Designing a nanobody against Sm D2

The target is small nuclear ribonucleoprotein Sm D2.

Target sequence: MSNKPKSEMTEEELRKIEDEEFQTGPLSLLTNAVRANAQVLVSCRNNRKLLGRIKAFDRHMNMVLENVKEMWTETPKSGKGKKKAKPINKDRFISKMFLRGDSVILCLRAGA

Starting nanobody, numbered sequentially along the chain: QLQLVESGGGLVQPGGSLRLSCEASGFISGPYADAWYRQAPGKQRELVAFIDDKDSTFYADSVKGRFTISRDNAKNTVYLQMNSLRPEDTAIYYCAKISLSNPFNPPQYWGKGTPVTVSS

This is the structural model for those sequences.
């Protein structure tokens, strides 16, 4: 690419390097998913999983998701000393949401 | 350095069952999750089942209730039990391991795939 230090690069040169990193670096999964309007599975720190279509993201992993199925499990209340009740799978639909990057444990492409 | 080898695929009739295995050899540092993906001819690879380091699972709607992911850490092996198989389950099935060391965790390790054909 360029032989010179970044401090000597023009804004255009820096932007080209950054664009290449988005195309080939660790975030390329998300770039490709946005291009394809693909579904992603996002596991979140609040024990929720989100299955939705990623519309946009940034370098801090903040995301705009659409047509989201939010999924979690709940264990019905059981008193102390009683047998543990079977977990129940729950979900809800969210038409559009903003997800903070610091809430994300992982993000996988789930399908087309 | 980590290698994943799938086994258990084959030809089966509709309504039949298969159990896929994915044996890991080598070392991976830190916690990881395991997944099964599949790719039918002419289609993109899709996530089928997922299990994280705390045994929380996810299943694609198309397989929910019929497929079960599990693992045996003593054998370094992950399984996909496939019941009530349908012709639309025909695909090459791949296991994958995902490092949990950052929030964007594309699968870093993939097996070569094991073909599954569901046909009479």
């Amino acid at each position: 690419m360029s032989n010179k230090p970044k401090s000597e690069m023009t804004e255009e040169e820096l932007r080209k390097i950054e664009d290449e990193e988005f195309q080939t670096g660790p975030l390329s999964l998300l770039t490709n998913a946005v291009r394809a309007n693909a579904q992603v599975l996002v596991s979140c720190r609040n024990n929720r999983k989100l299955l939705g279509r990623i519309k946009a993201f940034d370098r801090h992993m903040n995301m705009v998701l659409e047509n989201v199925k939010e999924m979690w499990t709940e264990t019905p209340k059981s008193g102390k000393g009683k047998k543990k009740a079977k977990p129940i799978n729950k979900d809800r639909f969210i038409s559009k949401m903003f997800l903070r990057g610091d809430s994300v444990i992982l993000c996988l492409r789930a399908g087309a | 350095q980590l290698q994943l080898v799938e086994s258990g695929g084959g030809l089966v009739q509709p309504g039949g069952s298969l159990r896929l295995s994915c044996e890991a050899s080598g070392f991976i540092s830190g916690p990881y999750a395991d997944a099964w993906y599949r790719q039918a001819p002419g289609k993109q690879r899709e996530l089928v089942a997922f299990i994280d380091d705390k045994d929380s699972t996810f299943y694609a709607d198309s397989v929910k209730g019929r497929f079960t992911i599990s693992r045996d850490n003593a054998k370094n092996t992950v399984y996909l039990q496939m019941n009530s198989l349908r012709p639309e389950d025909t695909a090459i099935y791949y296991c994958a391991k995902i490092s949990l060391s950052n929030p964007f965790n594309p699968p870093q390790y993939w097996g070569k795939g094991t073909p599954v054909t569901v046909s009479s």

Every structure and every effect on binding described here is a computed prediction, not a measurement.

What happens with asparagine in place of the binder's Asp52 and valine in place of its Phe104? The mutant is probably a poorer predicted binder, so the starting design remains the baseline. Asp52, in CDR2, only grazes target Lys49, whereas Phe104, in CDR3, rests against target Leu30, Met61, Met63 and Cys107. Valine may be too short to cover that hydrophobic patch, but the mutant has no reliable pose and neither change is tested alone.

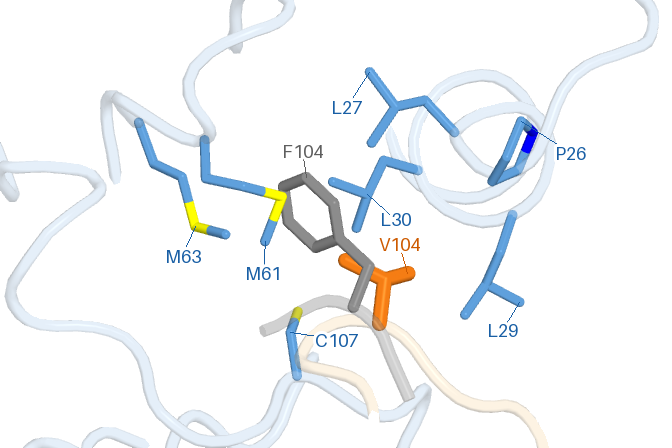
Valine (orange) in place of Phe104 (gray), with target residues in blue, including Leu30, Met61, Met63 and Cys107. Dashes in these pictures mark polar contacts in a single prediction; some don't hold up in repeat predictions, and the text doesn't count them.

Does glycine in place of Asp55 in CDR2 matter? Predicted binding is about the same, and the baseline stays. Neither residue keeps a contact with the target. Nearby, binder Asp52 gains a salt bridge to target Lys49, without a net benefit.

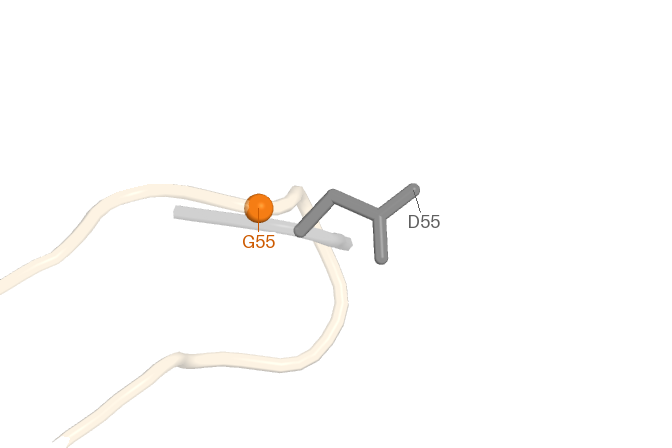
Glycine in place of Asp55, with no target residue close enough to draw.

How does isoleucine in place of Ser56 in CDR2 fare? It comes out behind in the prediction. Serine hydrogen-bonds to target Lys49, while the mutant cannot be placed with confidence. Isoleucine has no hydroxyl and is larger and branched, so it may fit poorly beside the lysine.

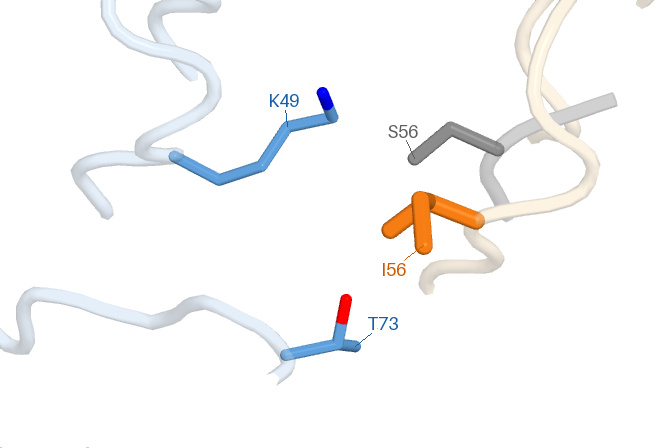
Isoleucine in place of Ser56, near target Lys49 and Thr73.

What about tryptophan in place of Pro103 in CDR3? This change is predicted to weaken binding. Proline lies against target Val104, and its backbone hydrogen-bonds to that of target Cys107. No dependable pose emerges with tryptophan, but proline's rigid ring plausibly holds the loop in shape for that backbone pairing.

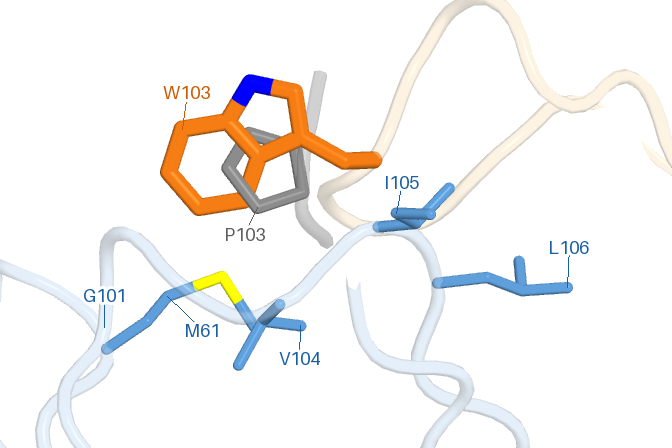
Tryptophan in place of Pro103, near target Val104, Ile105 and Leu106.

What follows from asparagine in place of Asp53 in CDR2, together with alanine in place of Asn105 in CDR3? Predicted affinity increases, and both changes enter the baseline. Position 53 loses a negative charge but has no lasting target contact before or after. Asn105 brushes target Cys107, whereas alanine brushes target Pro26 and Leu29. Such faint contacts do not explain the gain, and neither change can take the credit alone.

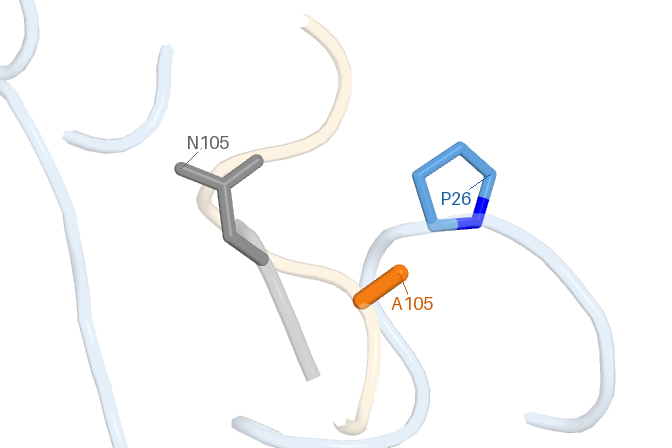
Alanine in place of Asn105, near target Pro26, with the earlier binder laid onto the mutant's pose.

What does lysine in place of Pro107 in CDR3 do? It is predicted to strengthen binding and is carried forward. Proline only skims target Leu108, and lysine has no stable partner, but contacts shift elsewhere in the loop. Binder Pro103 now lies against target Ile105 as well as Val104, and binder Phe104 exchanges target Cys107 for Gly101. The benefit may therefore be indirect, with the loop settling differently once this proline no longer constrains it.

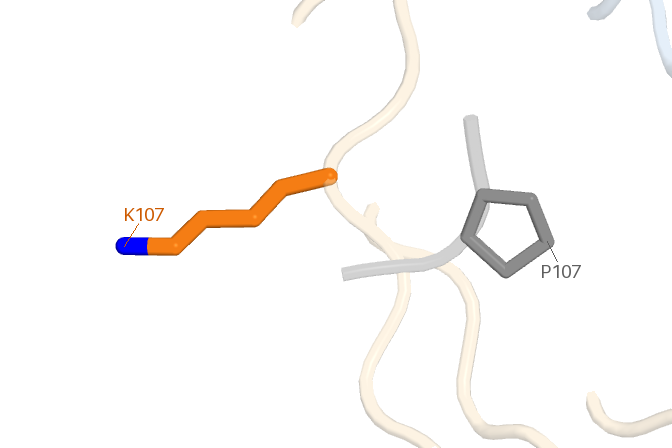
Lysine in place of Pro107, with the earlier binder laid onto the mutant's pose and no target residue close enough to draw.

How does threonine in place of the binder's Ser56 compare? It is a far poorer predicted binder. Serine's hydrogen bond to target Lys49 gives way to glancing contacts with Lys49 and Thr73. Threonine keeps a hydroxyl, so its extra methyl group is the likely problem. As with isoleucine, a branch next to the backbone seems to suit this position badly.

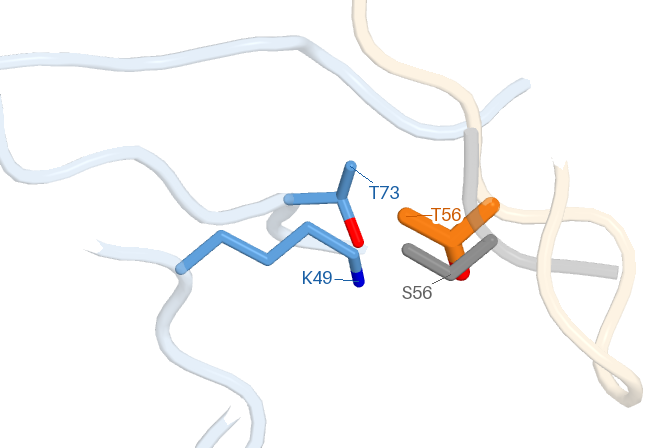
Threonine in place of Ser56, near target Lys49 and Thr73.

What is the effect of methionine in place of the binder's Phe104? Predicted affinity decreases. In the current baseline the phenyl ring spans target Leu30, Met61, Gly101 and Val104, of which methionine retains only Met61. Both side chains are hydrophobic, but a flexible chain apparently covers this patch less well than a flat ring.

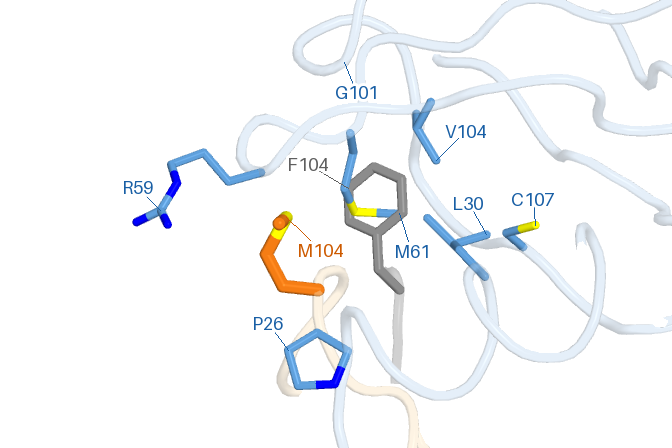
Methionine in place of Phe104, near target Leu30, Met61, Gly101 and Val104.

What comes of tyrosine in place of Thr57 in CDR2, combined with tryptophan in place of Pro103 in CDR3? The mutant comes out far behind in the prediction and has no trustworthy pose. Thr57 makes only light contact with target Lys49, while Pro103 meets target Val104 and Ile105 and pairs with the backbone of Cys107. Tryptophan is a reasonable suspect given its earlier result, though tyrosine may add to the loss.

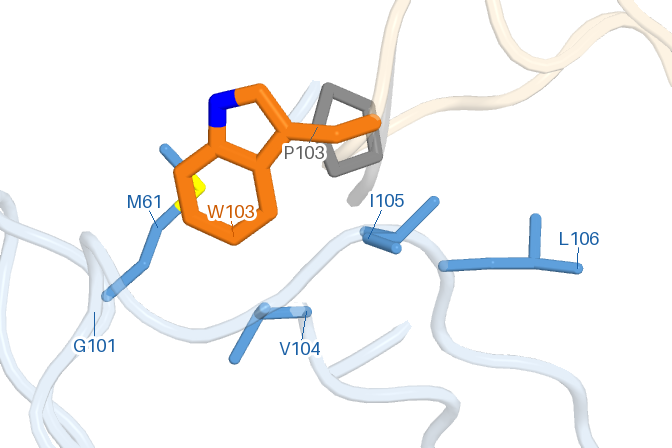
Tryptophan in place of Pro103, near target Met61, Val104 and Ile105.

And methionine in place of the binder's Pro103? This is expected to hurt greatly. Methionine still touches target Val104 and Ile105, but the backbone hydrogen bond to Cys107 disappears, and neighboring binder Phe104 loses target Leu30, Gly101 and Val104. This suggests that proline positions both the backbone and the next side chain, a job that hydrophobic bulk cannot do.

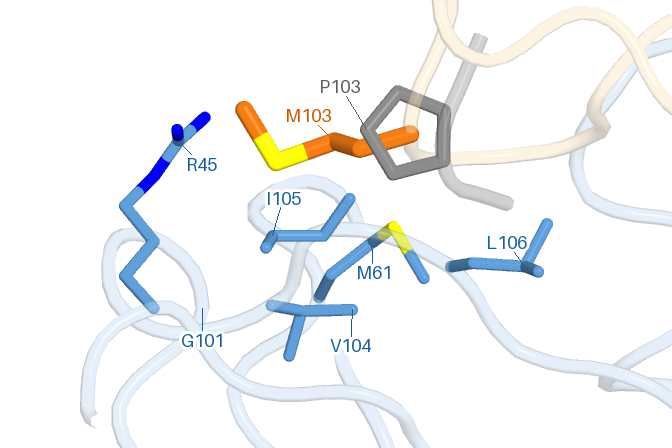
Methionine in place of Pro103, near target Gly101, Val104 and Ile105.

How does tryptophan in place of the binder's Phe104 perform? It is predicted to weaken binding. The larger ring keeps target Met61 and reaches Pro26, but gives up Leu30, Gly101 and Val104. Taken with the methionine result, this suggests that the patch favors the particular size and shape of phenylalanine.

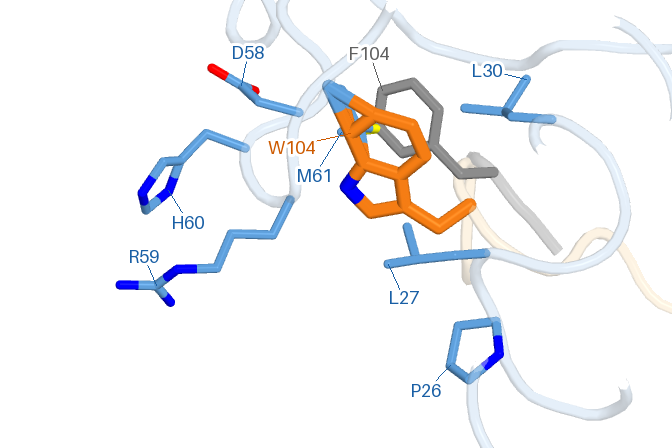
Tryptophan in place of Phe104, near target Pro26, Leu30 and Met61.

What happens with methionine in place of Gln108 in CDR3? The mutant is a better predicted binder and becomes the baseline. Glutamine hardly reaches target Leu108, whereas methionine settles against it. Exchanging a polar amide for a nonpolar chain of similar length probably helps bury this leucine, which sits on a target strand.

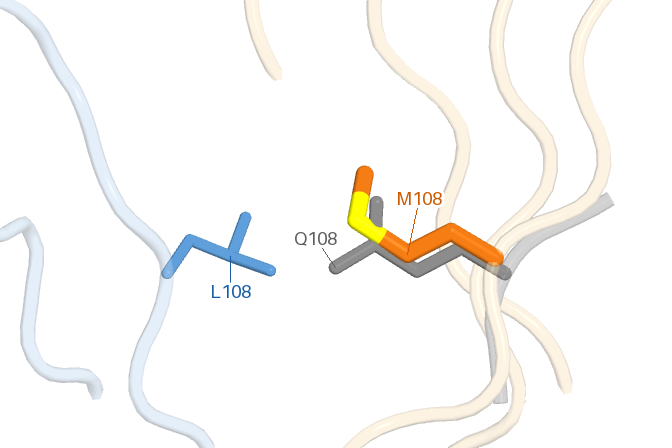
Methionine in place of Gln108, beside target Leu108.

What does isoleucine in place of the binder's Ala105 bring? It comes out behind in the prediction. Both residues rest on target Pro26, so the added bulk finds no new partner. The contacts do not account for the loss, although a branch beside the backbone might strain the loop.

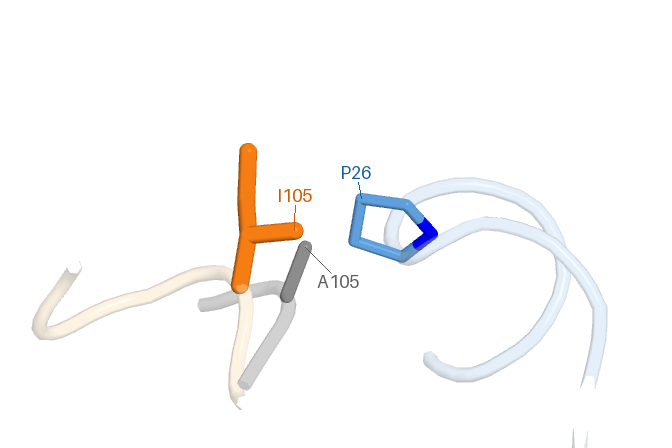
Isoleucine in place of Ala105, near target Pro26, with the earlier binder laid onto the mutant's pose.

What about arginine in place of the binder's Asp52? Predicted affinity decreases sharply. In this baseline Asp52 forms a salt bridge with target Lys49, and the mutant yields no convincing pose. Arginine removes that attraction and puts a bulky positive group near the lysine, so repulsion or crowding is a likely cause.

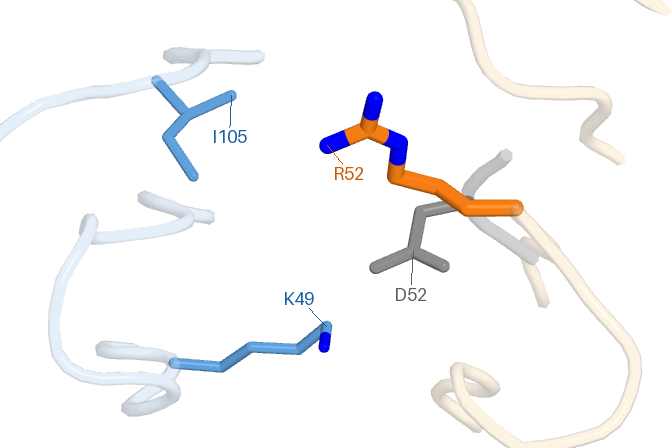
Arginine in place of Asp52, near target Lys49 and Ile105, with the mutant laid onto the earlier design's pose.

Does asparagine in place of the binder's Ala105, restoring the original residue, make a difference? The prediction is essentially level, and alanine stays. Asparagine lies against target Pro26 just as alanine does. This hints that the earlier paired gain owes more to binder Asn53, though the loop now carries other changes that blur the comparison.

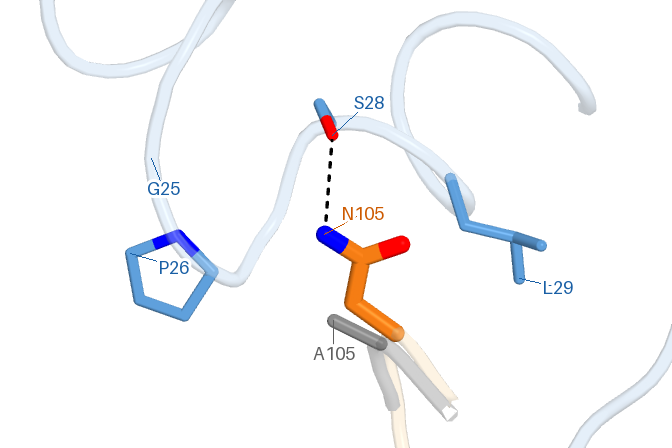
Asparagine in place of Ala105, near target Pro26 and Leu29.

How does arginine in place of Ser101 in CDR3 fare? Predicted affinity hardly moves, and serine is kept. Neither side chain engages the target consistently, which probably explains why so large a difference in size and charge is tolerated.

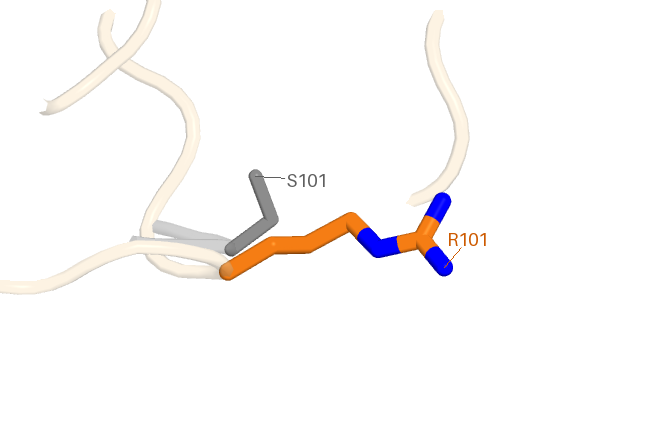
Arginine in place of Ser101, with no target residue close enough to draw.

What results from glycine in place of the binder's Ser56? It is about as good a predicted binder, and the baseline stands. Glycine loses the hydrogen bond to target Lys49 and keeps only a faint contact. That bond therefore seems dispensable, and the losses with isoleucine and threonine more likely reflect their bulk or branching.

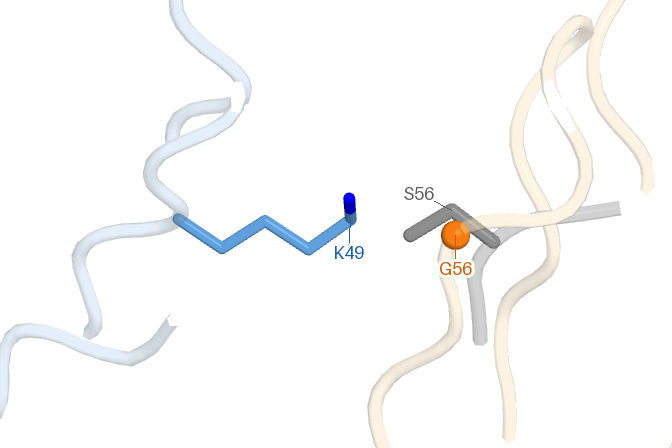
Glycine in place of Ser56, near target Lys49.

The best design carries asparagine in place of Asp53, alanine in place of Asn105, lysine in place of Pro107 and methionine in place of Gln108. It comes out far ahead of the starting nanobody in the prediction, with moderate confidence in its modelled interface.

Final sequence: QLQLVESGGGLVQPGGSLRLSCEASGFISGPYADAWYRQAPGKQRELVAFIDNKDSTFYADSVKGRFTISRDNAKNTVYLQMNSLRPEDTAIYYCAKISLSNPFAPKMYWGKGTPVTVSS

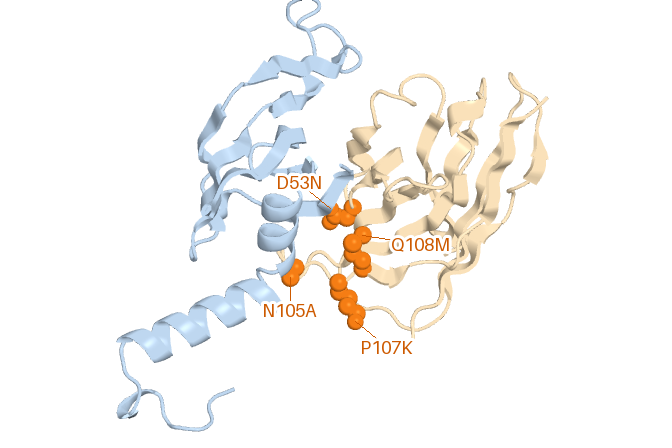
The whole final complex, with the target pale blue, the binder pale orange and the side chains that differ from the start as orange spheres.

Against Sm D2, the predictions favor hydrophobic cover for the target's strands. Binder Phe50 and Phe58 share target Leu41, while binder Phe50, Ile98, Leu100, Pro106 and Met108 between them cover target Leu106 and Leu108. In the framework, Tyr37 and Leu47 hydrogen-bond to the target backbone at Arg109 and Ala110, and Asp61 pairs with target Lys69. Of these binder positions only 108 is varied, and it favors methionine over glutamine.

In CDR3, the predictions favor proline at 103, paired with the backbone of target Cys107, and phenylalanine at 104, on the patch around target Leu30 and Met61. Lysine is preferred to proline at binder position 107, apparently for its effect on the loop. Beside target Lys49, they favor aspartate at binder position 52 and a small, unbranched residue at 56. The changes to avoid in the binder are arginine at 52, threonine or isoleucine at 56, isoleucine at 105, and trading Pro103 or Phe104 for hydrophobic residues of a different shape.